# Editing a minibinder against a cytidyltransferase-like protein

The target, a cytidyltransferase-like domain-containing protein: MTRRVGYAAGAFDLFHIGHLNILKHARSACDHLIAGVVSDDMLRLTKGIEPVVPLAERLEIVRQIRYVDEVCAETVPDKLDVWWELRFDVFFKGDDWRGTEKGMRLEREFAAVGVEVVYFPYTVTTSSSQLRRALDALAG

The starting 65-residue binder: RLSYEEMLQLIREGMQYLEARGITDEKEAYEALYNKYKGQLSDEELKEFLDEFLIVFRRLMRYRQ

The site is mostly helical, comprising target L80, D81, W84 and much of the stretch from M104 to V113, with D78 and G114 in loops. Below, residues numbered 78 or higher are the target's, and the rest are the binder's. All structures and outcomes come from computer predictions, not measurements. Each mutant is compared with the current lead, initially the starting binder.

## 1. Y63→N

Y63, on binder helix 3, rests against target L80, D81 and W84 and hydrogen-bonds to D81. Which way does affinity move with Y63→N?

Nowhere; it is predicted to stay put, so the lead stands. Asparagine keeps the hydrogen bond and touches W84, while binder R62 gains a salt bridge to D78, perhaps offsetting the lost packing.

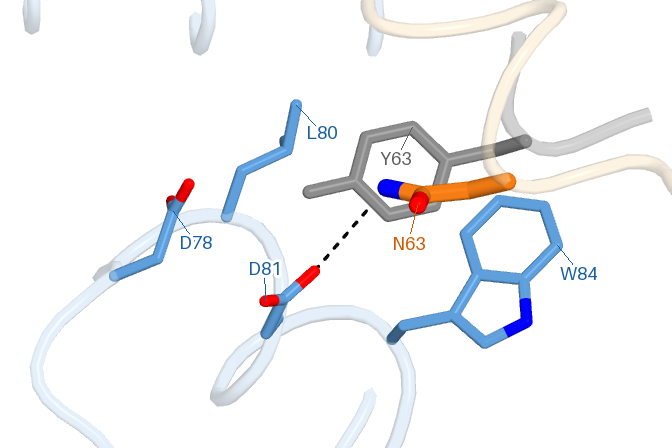
Y63→N, with the old side chain gray, the new one orange, and target D78, L80, D81 and W84 blue. Only one of the repeated predictions is pictured each time, with dashes for its possible hydrogen bonds; the text counts only contacts that most of the models share.

## 2. M15→L

M15, on helix 1, lies against target A112. Is M15→L worth making?

Probably not; predicted binding falls sharply. The mutant cannot be placed reliably on the target. Branched leucine may fit poorly where flexible methionine reaches the small alanine.

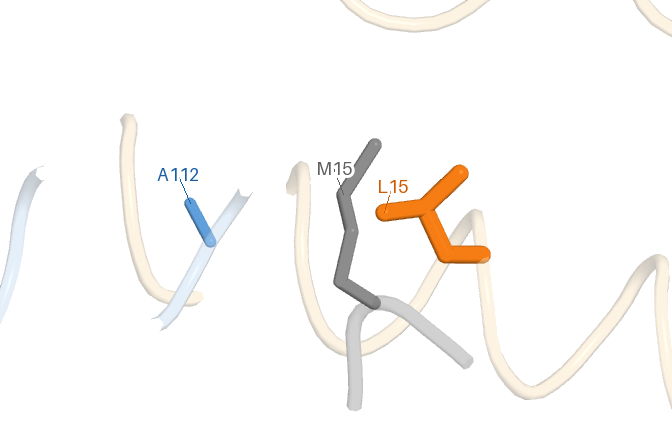
M15→L beside target A112.

## 3. I55→L

I55, on helix 3, only grazes target R105. Does I55→L make the binder less effective?

No, it is predicted to bind about equally well, and the lead stands. Leucine makes no lasting contact, suggesting a peripheral position, though Y63 adds a hydrogen bond to the D81 backbone.

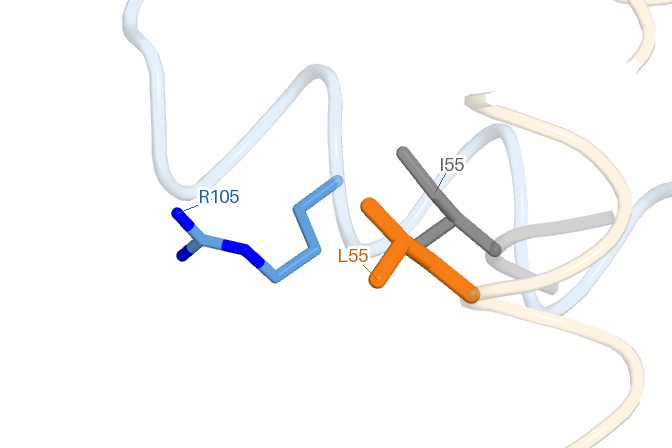
I55→L near target R105.

## 4. I55→V

Where does affinity go when the same isoleucine, at the fringe of R105, is shortened by I55→V?

It is expected to hold level, leaving the lead unchanged. Valine has no persistent target contact, but there was probably little to lose.

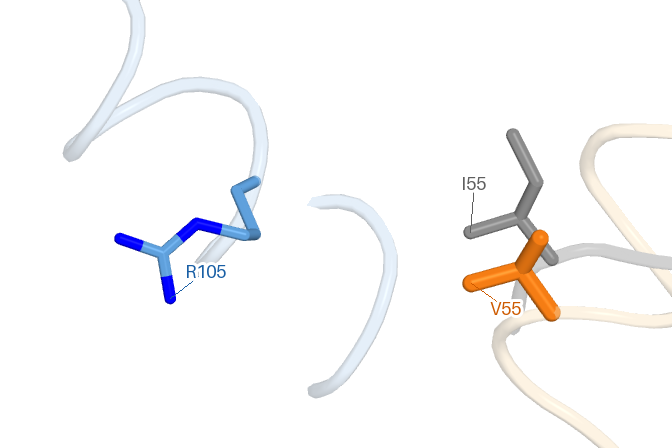
I55→V near target R105.

## 5. L8→A

L8, on helix 1, packs against target E107 and R108. Would L8→A pay off?

Probably not; binding is predicted to fall, and no dependable pose emerges. Alanine is likely too short to cover the carbon-rich stems of those charged side chains.

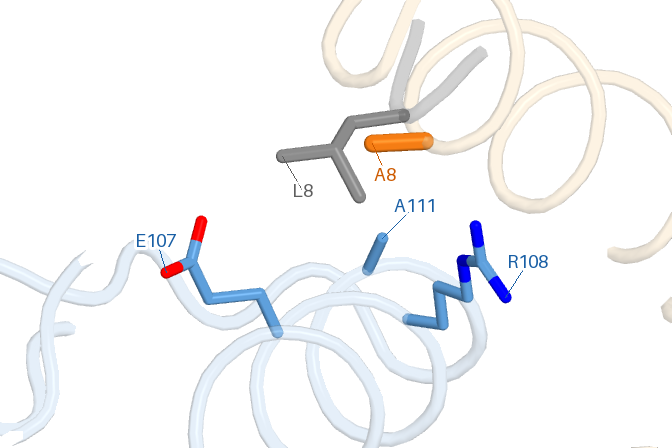
L8→A with target E107, R108 and A111.

## 6. E52→L

E52, on helix 3, lies along target R108 and forms a salt bridge with it. Does E52→L weaken the binder?

No, predicted binding is about the same, and the edit is not kept. Leucine still packs against R108, although I11 loses touch with A111. The salt bridge appears dispensable if packing remains.

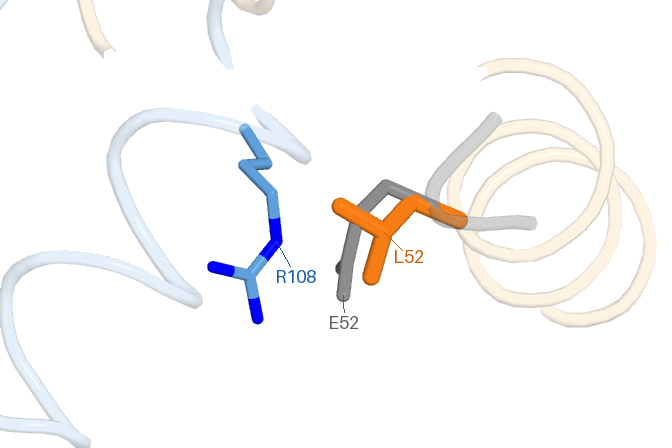
E52→L beside target R108.

## 7. R64→Y

R64, near the end of helix 3, has no stable contact with the target. In which direction does R64→Y move affinity?

Upward, the prediction says, and this mutant becomes the current lead. Tyrosine settles against target W84, and Y63 gains a hydrogen bond to the D81 backbone. The ring likely helps by covering tryptophan's broad nonpolar surface.

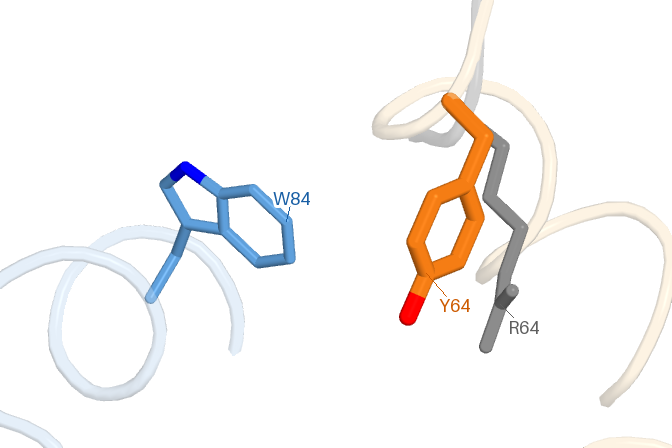
R64→Y beside target W84.

## 8. I11→R

I11, on helix 1, nestles against target R108 and A112. Is I11→R worthwhile?

Probably not; a large loss of binding is predicted, with no trustworthy pose. A long, positive side chain plausibly suits neither this nonpolar contact nor the neighboring charge of R108.

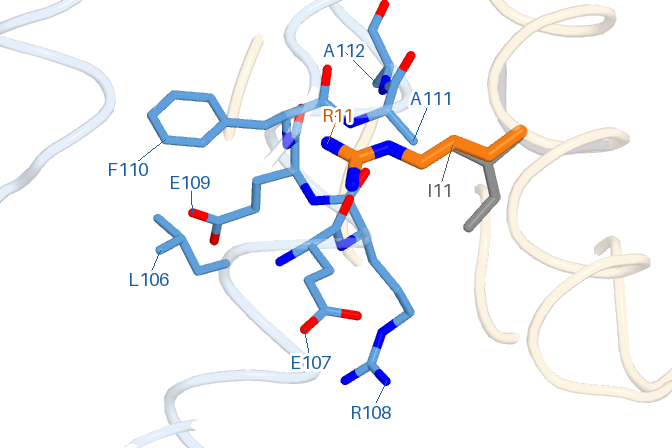
I11→R laid onto the earlier design's pose, with target L106 through A112.

## 9. L8→F

L8 still sits against target E107 and R108. Does L8→F leave the binder less effective?

Yes, far less, as modelled. Phenylalanine touches A111 instead, and new packing of binder M7 and E52 against R108 does not compensate. Since alanine also loses ground, this position seems to need leucine's size and shape.

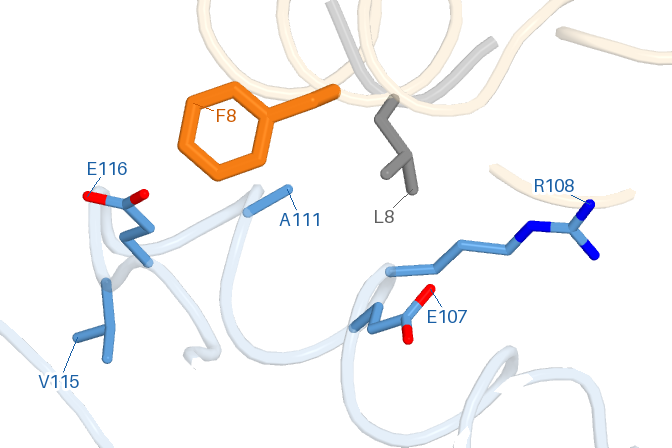
L8→F with target E107, R108, A111, V115 and E116.

## 10. I55→V

I55 only brushes target R105 in the lead carrying Y64. Which way does I55→V shift affinity in this setting?

Neither way; no real change is predicted, and isoleucine stays. Valine again makes no steady contact, consistent with a position outside the main interface.

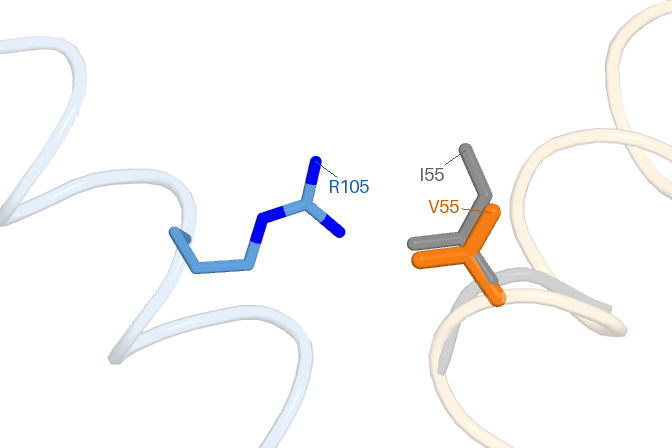
I55→V near target R105.

## 11. R12→N

R12, on helix 1, makes only glancing contact with target A111. Is R12→N worth having?

Probably, yes. A gain in binding is predicted, and N12 joins Y64 in the current lead. Asparagine hydrogen-bonds to the A111 backbone, and E52 gains packing against R108. The short amide seems well sized to reach the backbone near the end of this target helix.

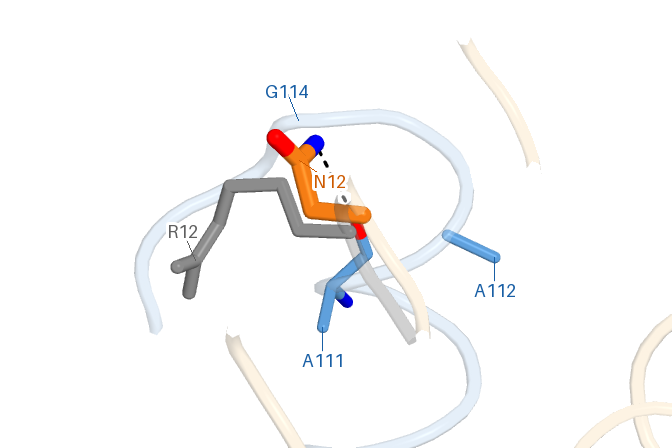
R12→N with target A111, A112 and G114.

## 12. R59→E

R59, on helix 3, forms salt bridges with target D78 and E109 and packs against L80 and E109. Does R59→E impair the binder?

Yes, predicted binding drops steeply, and the docking becomes uncertain. Placing a negative charge between acidic residues probably turns attraction into repulsion.

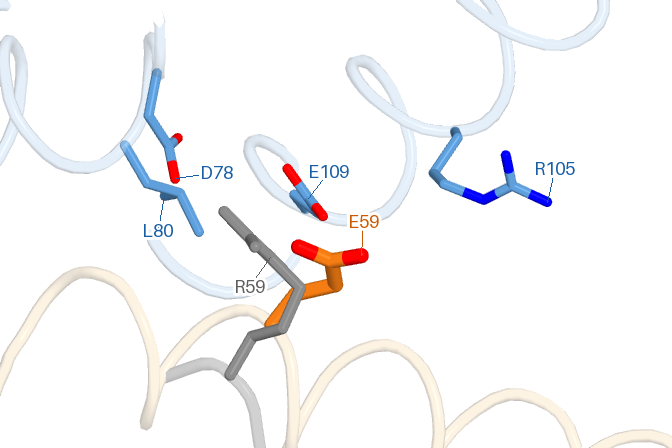
R59→E laid onto the earlier design's pose, with target D78, L80, R105 and E109.

## 13. V56→Y

V56, on helix 3, tucks against target R108 and E109. Where does V56→Y send affinity?

Far downward, by prediction, with no convincing placement on the target. The space that holds a compact valine is probably too tight for tyrosine.

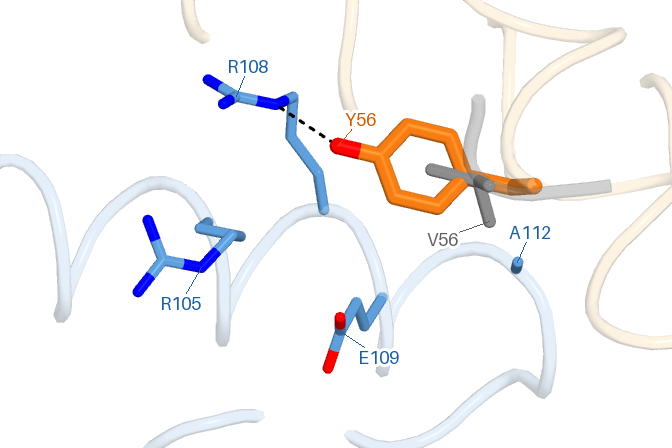
V56→Y with target R105, R108, E109 and A112.

## 14. R59→I

R59 pairs with target D78 and E109 while leaning on L80. Is R59→I a useful trade?

Probably not; computed binding falls heavily, and no reliable pose is found. Isoleucine brings no repelling charge, so this result and the glutamate one together suggest that arginine's positive charge and reach matter.

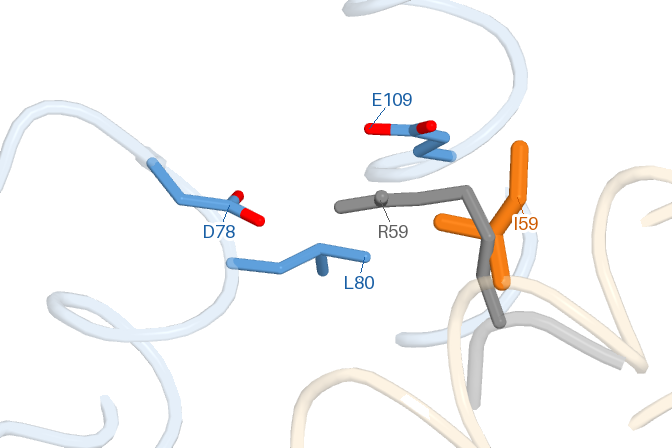
R59→I laid onto the earlier design's pose, with target D78, L80 and E109.

## 15. Y4→F

Y4, on helix 1, packs against target M104 and E107 and hydrogen-bonds to E107. Does Y4→F make the binder less effective?

No, it is predicted to be more effective, and F4 joins N12 and Y64 in the current lead. The ring keeps its packing but gives up the hydrogen bond. The contacts alone do not explain the gain, though the hydroxyl may have cost more to pull from water than its bond repaid.

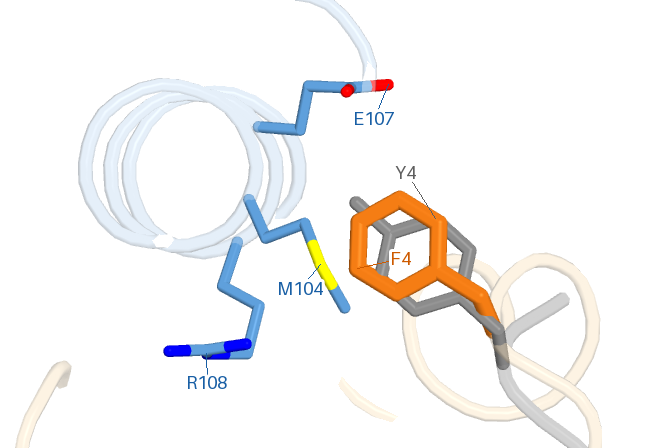
Y4→F with target M104, E107 and R108.

## 16. E52→F

E52 packs against target R108 and pairs with its charge. Which direction does affinity take with E52→F?

Sharply downward, according to the prediction, and the pose is left in doubt. Leucine was tolerated in an earlier lead, so the bulky, rigid ring is a likelier cause than the missing salt bridge.

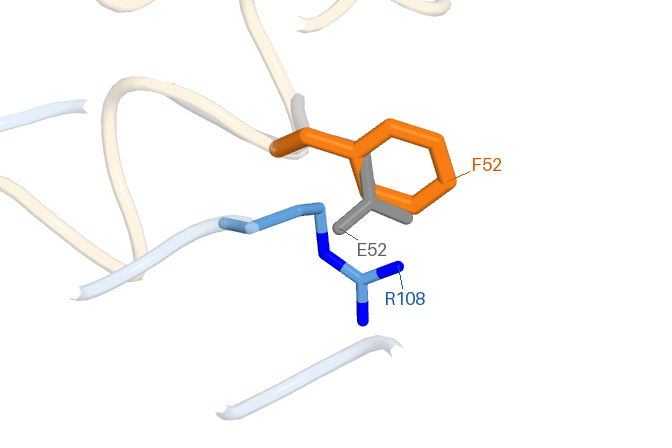
E52→F laid onto the earlier design's pose, beside target R108.

## 17. Y63→D

Y63 contacts target L80, D81 and W84, hydrogen-bonding to both the side chain and backbone of D81. Is Y63→D worth adopting?

Probably not; binding is expected to fall a long way, and no credible pose results. Similarly sized asparagine was tolerated in the starting binder, which points to repulsion between the new aspartate and D81.

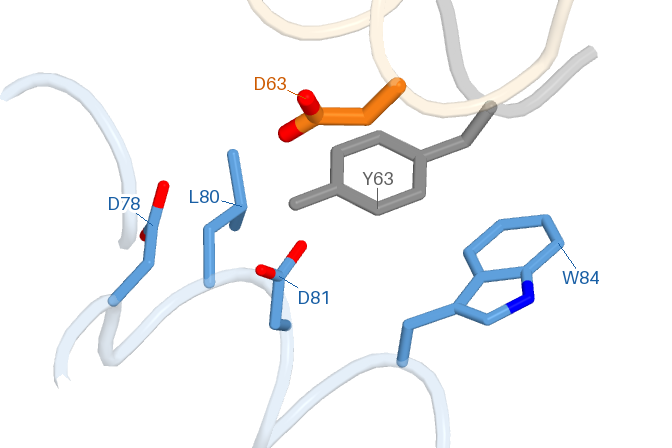
Y63→D laid onto the earlier design's pose, with target D78, L80, D81 and W84.

## What does this target want from a binder?

The best design carries Y4→F + R12→N + R64→Y. It is predicted to bind far better than the starting binder, with a confidently modelled interface.

Its sequence: RLSFEEMLQLINEGMQYLEARGITDEKEAYEALYNKYKGQLSDEELKEFLDEFLIVFRRLMRYYQ

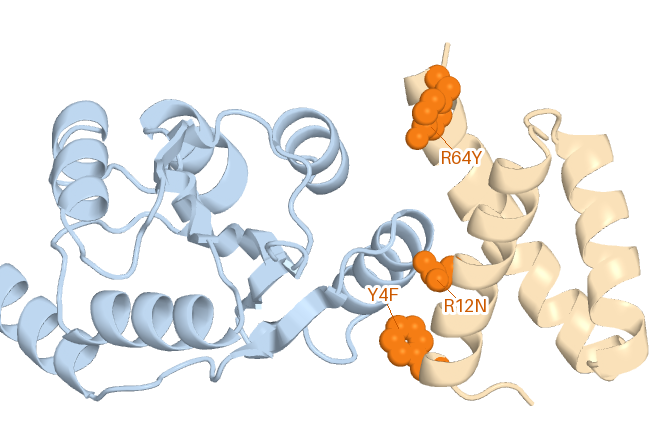
The final complex, with the target pale blue, the binder pale orange and the side chains that differ from the start as orange spheres.

On binder helix 1, the predictions favor closely fitted nonpolar side chains along the target helix from M104 to A112: phenylalanine at 4, leucine at 8, isoleucine at 11 and methionine at 15. Asparagine at 12 adds a hydrogen bond to the target backbone.

On helix 3, they favor compact valine at 56, arginine at 59 between target D78 and E109, and tyrosine at 64 against W84. Position 63 accepts tyrosine or asparagine, both neutral hydrogen-bond partners for D81. Position 52 accepts glutamate or leucine, and 55 tolerates similar nonpolar residues. L60 packs against target L80 and V113 but is untested.

The predictions argue against negative charge at 59 or 63, isoleucine at 59, arginine at 11, aromatic rings at 8, 52 or 56, alanine at 8, and even the mild change to leucine at 15.